# Shaping a minibinder for Chlamydia CT_736

A phenylalanine in a loop stands out at this site on CT_736, a UPF0098 protein from Chlamydia trachomatis serovar D. It is the only aromatic residue in a patch of aliphatic, polar and charged side chains.

Target sequence: MQLTSQAFSYGRPIPKKYSCQGVGISPPLSFSDVPREAKSLVLIVEDPDVPPSVREDGLWIHWIVYNLSPVVSNLAEGAQIFAVQGLNTAGEIGYCPPCPPDAKHRYYFYAYALDVVLSDEEGVTKEQLLEAMDGHIIATAELMGTYEKD

Starting minibinder, 92 residues: MTREEARAEIARKTEMAETASPETFEEARQILLAIAQKAEKVPSDKAVYRRFARELRQLGENKSTSPEDKKAYLQFIFIRIQHLAENGPDAQ

A model of the two together, with the target as the first chain:
């Protein structure tokens, strides 16, 4: 399974459009080679480079999507999400754009193919989602982009 | 409406959602929307069925998603509704 973006390659800068210094919409994403056995997809976007002075654990969850159709191969930029969205670290549902306060940060986009459909309860945290996924992950993919404020 | 009543209604409509085509997409969407709106009367699941109804309305209004992807989303919304009806809190 692969996760890619038409807007940036692995390890390259995320365009300003998808950040707090631009429109702040979600980037375009493509899923390929999803296992035929997949019953749902999960997307988790996180920044592990947060200064401890901002967050003790150094982690910011930017986007949680689950119960995404396993047969839809593309999310356009700023896509309407026909799936369930969880809580980001700002305490909100949906996409939180990159807005690193201090330096260039790494933004990891993780995709998971599951052999189950999850609960449609909204507002799940990353920790709750990982617990529900345990033993059900049949494929994973990773995309990474960077961002630094002007 | 009870979760069992919602499950029975959904089971009767399964064939339509699974066989949706460009010609039948709107009809299938409207049937699922009616099911979701009716199932909002299941007290434990009201918020979730409201979100299904919202997704179904938004899917009909969306102009940037391809017809094939809309069909895939519609079919998966139906699967998610079935999952809720079979596995929601009252099913335990």

That phenylalanine is target Phe82, and the binder's helices 3 and 4 lie against both it and the acidic target Asp120. Every structure and binding effect described here is computed rather than measured. Each round makes one or more swaps in the working design, the best binder so far, and is judged against it.

## Round 1

What follows from Arg51Asn + Glu55Gln + Ala72Thr + His83Trp, across helices 3 and 4?

Result: The set is predicted to impair binding greatly and is dropped. Asn51 keeps arginine's hydrogen bond to the target's Asp120 backbone but loses its salt bridge with Glu122. Trp83 reaches target Lys39 and Val116, giving up histidine's bond to the Val117 backbone. Gln55 gains a backbone bond to target Ala83, and Thr72 stays peripheral. The losses may outweigh the gains, though no single swap can be blamed.

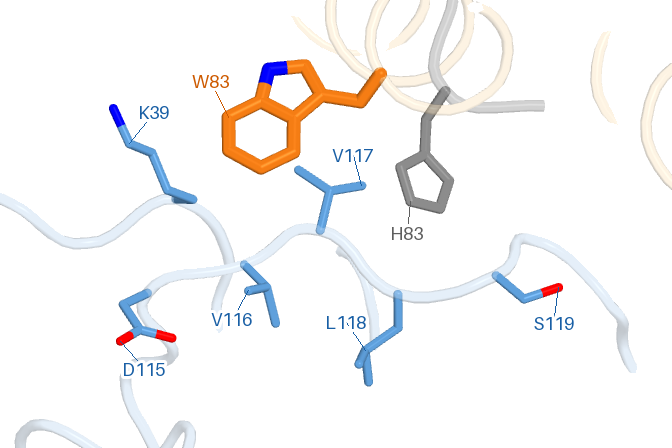
His83Trp, with the old side chain gray, the new one orange, and target residues including Lys39, Val116 and Val117 blue. In every panel, a dashed line is a polar contact in that particular model; a bond that most other predictions lack is treated as absent in the text.

## Round 2

How does Pro43Phe + Leu84Asn, in a loop and helix 4, fare?

Result: It is predicted to improve binding, and both swaps enter the working design. Position 43 has no lasting target contact before or after, while Asn84 just grazes target Asp120. An amide may suit that acidic neighbor better than leucine, but the contacts explain little.

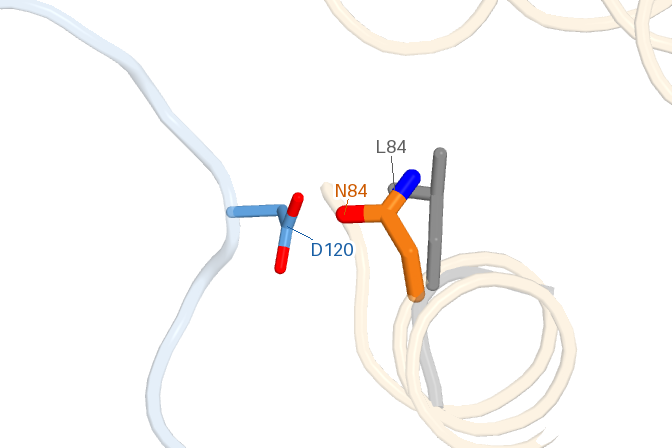
Leu84Asn beside target Asp120.

## Round 3

What would you expect of Phe52Arg + Tyr73Ile, in helices 3 and 4?

Result: The pair is predicted to be harmful and is left behind. Arg52 adds a salt bridge to target Asp120, which phenylalanine simply rests against, but binder Arg51 loses its backbone bond there. Ile73 retains target Phe82 while losing tyrosine's reach to Ser69 and Val72. A new charge pair does not guarantee a net gain.

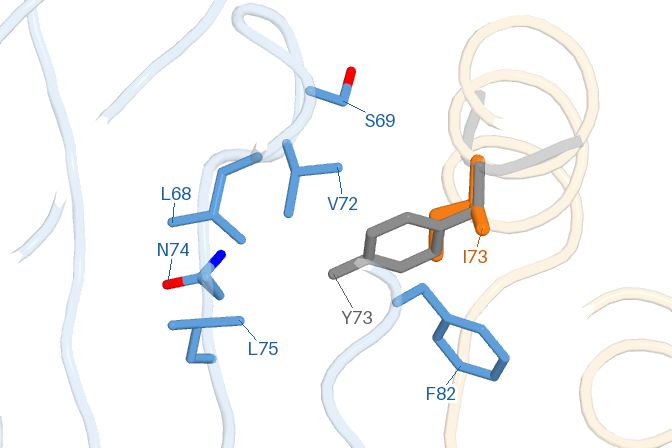
Tyr73Ile with target Ser69, Val72 and Phe82.

## Round 4

And Val48Asp + Asn62Val, in helix 3 and the following loop?

Result: Binding is predicted to suffer, so neither stays. Asp48 largely loses valine's contact with target Asp120, plausibly because like charges repel. Val62 meets target Phe82, but its side chain cannot make asparagine's hydrogen bond to Gln80.

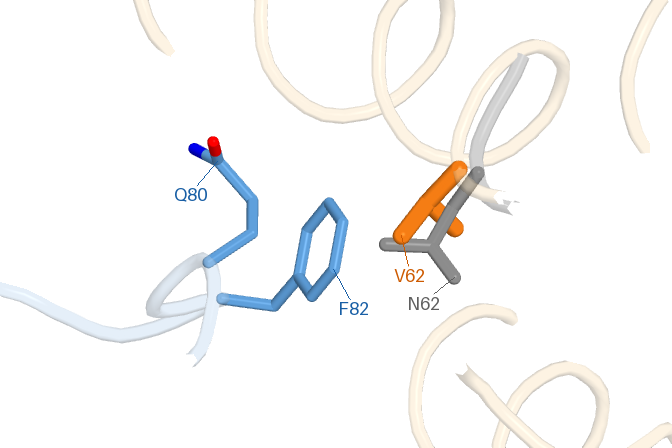
Asn62Val near target Gln80 and Phe82.

## Round 5

What does Arg3Lys + Ser21Thr + Lys38Glu + Thr65Leu do, spread over helices 1 and 2 and the loops?

Result: The combination is predicted to be helpful, and all four carry forward. Leu65 settles against target Phe82, which threonine only brushes, while the other positions make no lasting target contact. Covering the ring with a hydrophobic side chain is a plausible cause, although that swap is not tested alone.

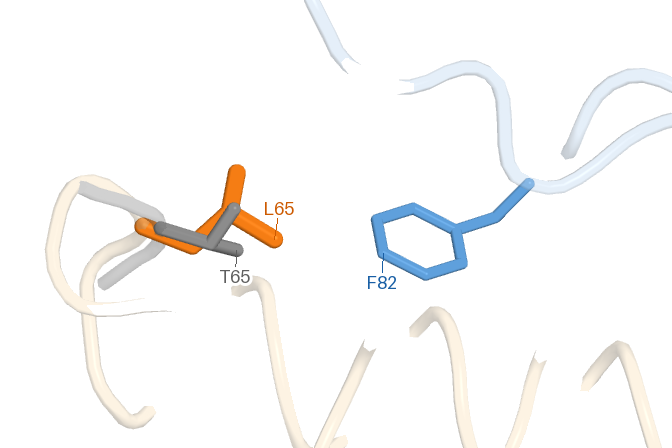
Thr65Leu beside target Phe82.

## Round 6

Where does Gln58Leu + Phe76Gln, in helices 3 and 4, take us?

Result: It is predicted to impair binding, and the working design stands. Binder Phe76 spans target Lys39, Ser40, Asn67 through Pro70, and Val117. Glutamine bonds to the Lys39 and Asn67 backbones but nestles against only Leu68 and Ser69. Position 58 touches target Phe82 either way. Here the new hydrogen bonds may not repay the lost coverage.

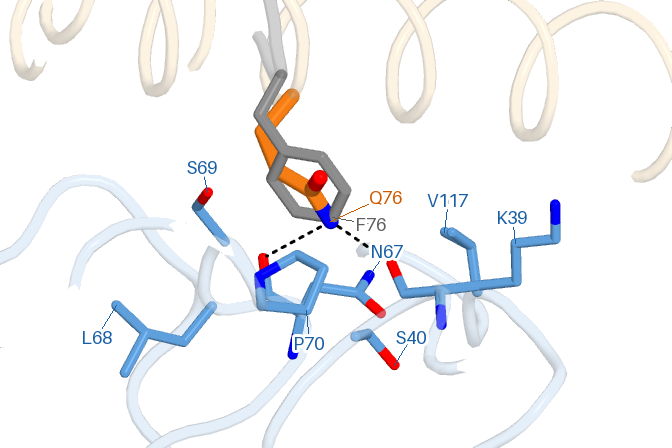
Phe76Gln among target Lys39, Asn67, Leu68 and Ser69.

## Round 7

What if the pairing is Asn62Asp + Phe76Gln?

Result: This too is predicted to be harmful and is set aside. Gln76 makes the same trade of broad contact for backbone bonds. In the binder's loop, Asp62 loses the bond to target Gln80, perhaps because aspartate lacks asparagine's hydrogen bond donor.

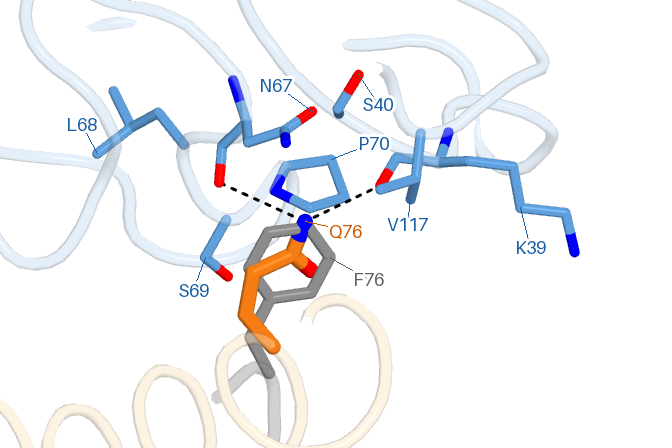
Phe76Gln with target Lys39, Ser40, Asn67 and Pro70.

## Round 8

What about Leu32Phe alone, in helix 2?

Result: It is predicted to improve binding slightly and joins the working design. Neither side chain holds a contact with the target, so the interface offers no explanation. The larger ring might alter the binder's internal packing.

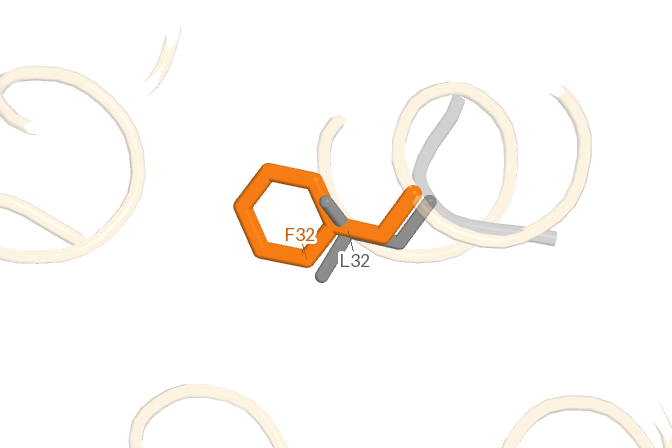
Leu32Phe, with no target residue near enough to draw.

## Round 9

How about Leu59Ile + Tyr73Met, in helices 3 and 4?

Result: The pair is predicted to be harmless, with no gain to carry forward. Ile59 still meets target Phe82, and Met73 preserves tyrosine's contacts with target Ser69, Val72 and Phe82, though binder Leu65 and Phe76 lose some contact. Reach may matter more than aromaticity at position 73.

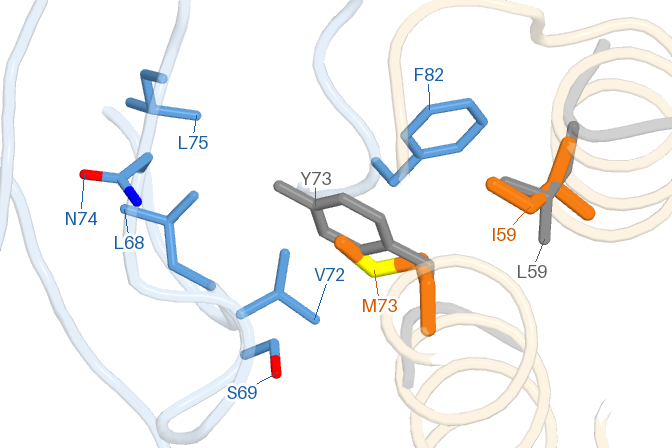
Leu59Ile + Tyr73Met with target Ser69, Val72 and Phe82.

## Round 10

What happens when Asn84Gln lengthens an amide in helix 4?

Result: Predicted binding is about the same, and Asn84 stays. The extra methylene turns a glancing contact with target Asp120 into a closer fit and a backbone hydrogen bond. Restraining a more flexible side chain may offset that gain.

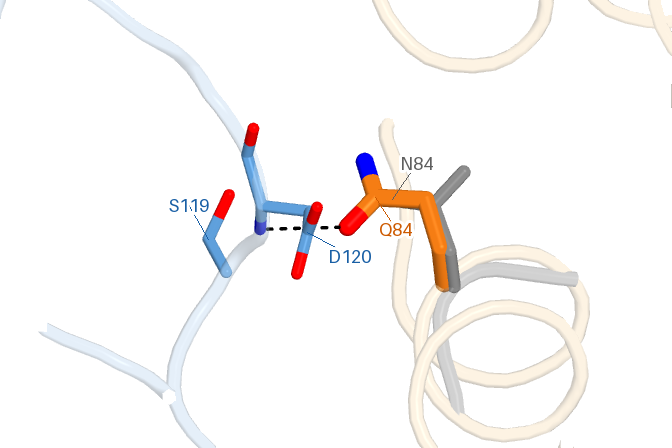
Asn84Gln beside target Ser119 and Asp120.

## Round 11

What do you make of Arg51Lys + Glu55Gly + Phe76Ser + Arg80Thr, in helices 3 and 4?

Result: The set is predicted to be very harmful and is discarded. The binder cannot be placed reliably, so its new contacts are unknown. Beforehand, Arg51 and Arg80 engage target Asp120, Glu55 touches target Phe82, and Phe76 covers the patch around target Ser69. Shortening them together probably removes too much support.

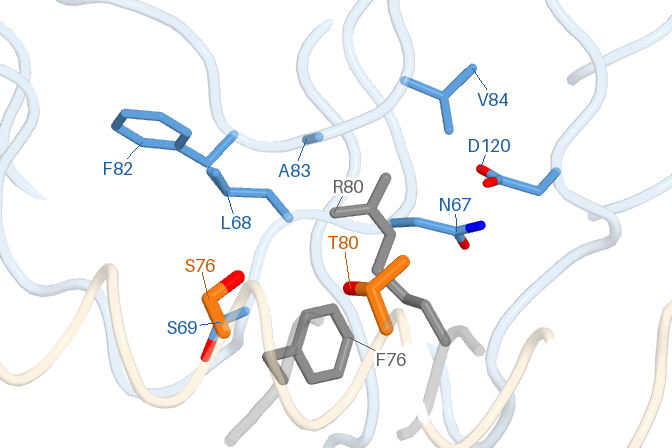
Phe76Ser + Arg80Thr with target Asn67, Ser69, Phe82 and Asp120.

## Round 12

How does Gln58Thr + His83Tyr, on the same helices, compare?

Result: It is predicted to leave binding much as it is, and is not adopted. Thr58 keeps target Phe82 but loses Gln80. Tyr83 preserves histidine's bond to the target's Val117 backbone and extends to Ser119, suggesting that another polar ring can serve here.

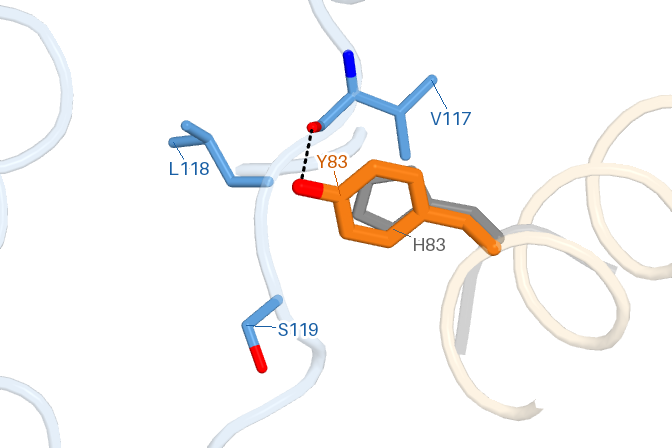
His83Tyr along target Val117, Leu118 and Ser119.

## Round 13

What comes of Leu59Trp + Ala72Ile, which enlarges a side chain on each of those helices?

Result: A large loss of binding is predicted, and both are dropped. Trp59 meets target Phe82 as leucine does, and Ile72 presses on target Val71, which alanine only skims. Meanwhile binder Gln58 loses target Phe82, and binder Asp69 loses target Val72. The added bulk may displace its neighbors.

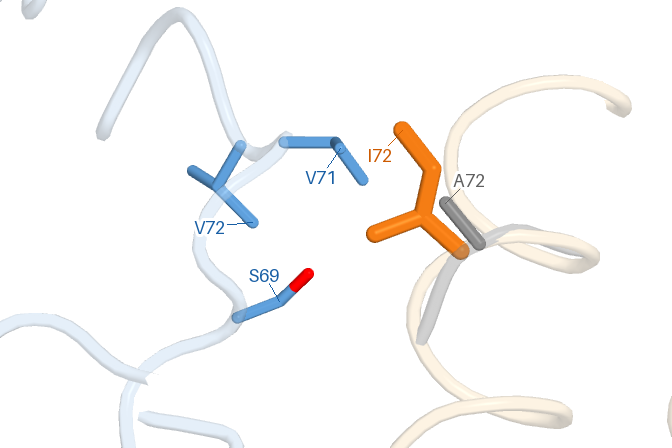
Ala72Ile near target Ser69, Val71 and Val72.

## Round 14

And Phe76Asp by itself?

Result: This swap is predicted to impair binding, so Phe76 remains. Aspartate touches and hydrogen bonds to target Ser69 but abandons the rest of the ring's footprint. The effect belongs to this position alone, and may reflect the cost of partly burying a charge as well as lost contact.

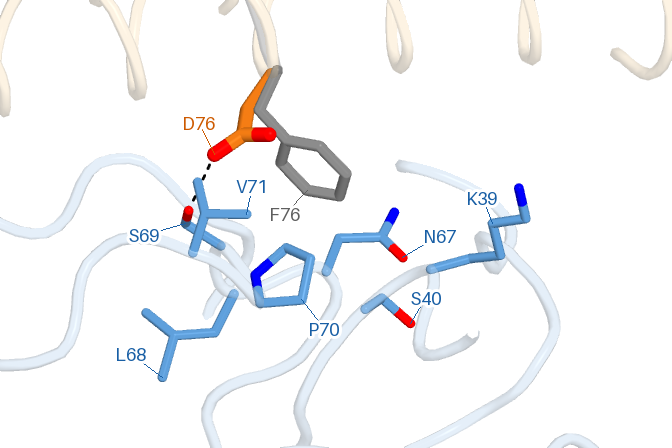
Phe76Asp with target Lys39, Ser69 and Pro70.

## Round 15

What is your guess for Glu4Ala + Glu55Gln + Gln58Leu + Phe76Gln, across helices 1, 3 and 4?

Result: Together they are predicted to be harmless, and the working design is unchanged. Gln76 again covers less than phenylalanine, Leu58 loses target Gln80, and position 4 stays off the interface. Gln55 removes a negative charge near target Asp120 and bonds to the Ala83 backbone. That may offset the penalty of round 6, but the swap is not isolated.

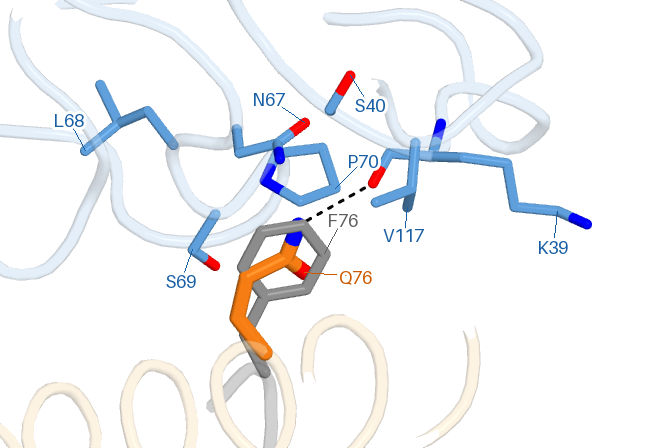
Phe76Gln beside target Lys39, Leu68 and Ser69.

## Round 16

What does helix 4 make of Asp69Val + His83Val?

Result: Little change in binding is predicted, and neither is kept. Val69 touches target Val72 just as aspartate does. Val83 stays against target Val117 but loses the backbone bond and the Leu118 contact, so histidine's hydrogen bond appears dispensable in this setting.

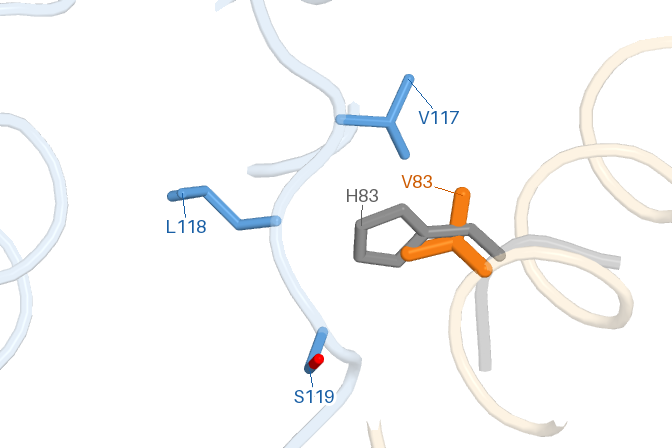
His83Val with target Val117, Leu118 and Ser119.

## Round 17

Where would you place Asn62Tyr + Ala72Val, in a loop and helix 4?

Result: The pair is predicted to be harmful and goes no further. Tyr62 lies against target Gln80 and Phe82 without asparagine's hydrogen bond, while binder Leu65 loses Phe82. Val72 meets target Val71, and binder Asp69 and Tyr73 lose contacts nearby. As in round 13, crowding is a possible cause.

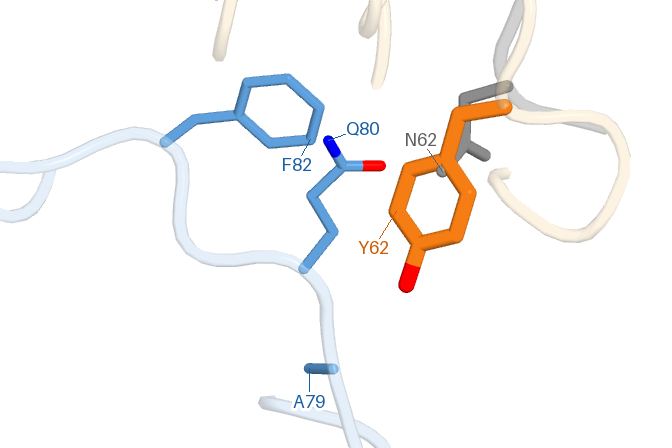
Asn62Tyr near target Ala79, Gln80 and Phe82.

## Round 18

How do helices 3 and 4 respond to Glu55Gly + Gln58Leu + Phe76Ser + His83Phe?

Result: These swaps are predicted to impair binding severely and are rejected. Gly55 nearly loses target Phe82, Ser76 retains only target Ser69, and Phe83 forfeits the bond to target Val117. Leu58 keeps glutamine's partners. Round 11 shares the glycine and serine, hinting that lost packing, and perhaps glycine's loosening of a helix, is costly.

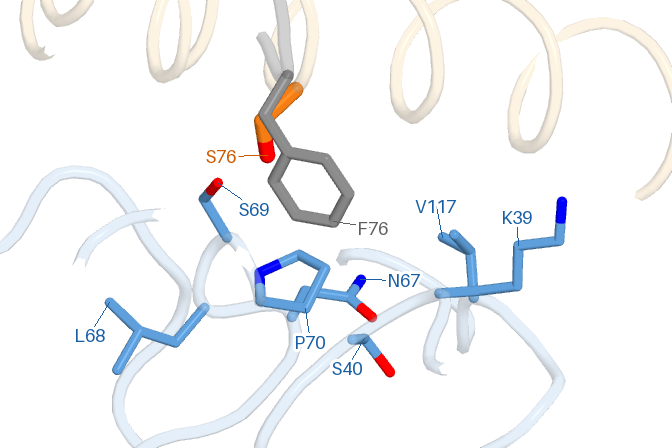
Phe76Ser among target Lys39, Ser69, Pro70 and Val117.

## Round 19

What happens with Phe52Ile + Phe76Val, replacing rings with branched side chains?

Result: The pair is predicted to be harmless but is not taken up. Ile52 draws back from target Asp120 and Val76 keeps only target Ser69, while binder Tyr73, Ile79 and His83 gain contacts with target Leu68, Val117 and Ser119, respectively. Neighbors may compensate, so the footprint of position 76 alone does not settle the outcome.

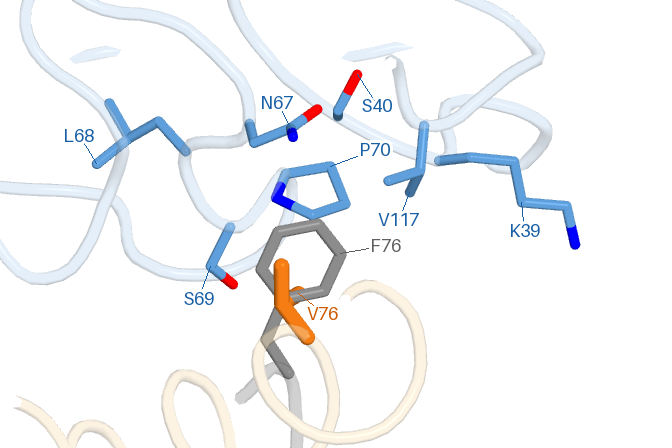
Phe76Val with target Leu68, Ser69 and Val117.

## What the target wants

The best design overall is the working design from round 8: MTKEEARAEIARKTEMAETATPETFEEARQIFLAIAQEAEKVFSDKAVYRRFARELRQLGENKSLSPEDKKAYLQFIFIRIQHNAENGPDAQ

It carries Arg3Lys + Ser21Thr + Leu32Phe + Lys38Glu + Pro43Phe + Thr65Leu + Leu84Asn. It is predicted to bind far better than the start, with a confidently modelled interface, although among these swaps only Leu65 makes a firm target contact.

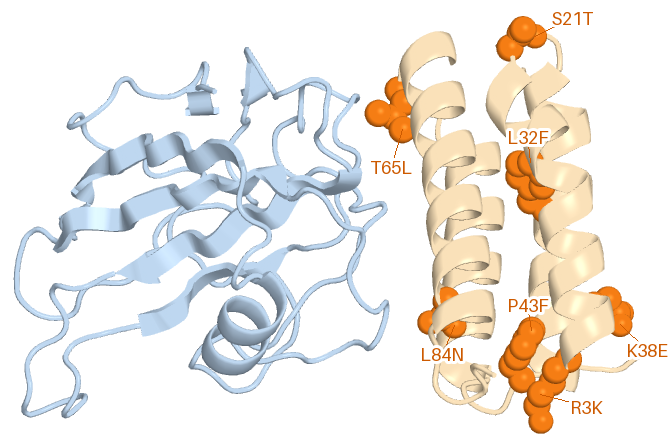
The final complex, with the target pale blue, the binder pale orange, and side chains that differ from the start as orange spheres.

The predictions favor hydrophobic cover for target Phe82 from binder Leu59, Leu65 and Tyr73, with Ile59 and Met73 tolerated together, and Asn62 bonding to target Gln80. They favor keeping binder Arg51 and Arg80 facing the target's acidic Asp120 and Glu122. Phenylalanine at binder position 76 gives the broadest cover around target Ser69, though valine or glutamine can pass in some combinations. Position 83, against target Val117, accepts histidine, tyrosine or valine.

They disfavor aspartate at binder position 76. On the less direct evidence of combined swaps, they also argue against acids at 48 and 62, glycine at 55 with serine at 76, and extra bulk at 59, 62 and 72.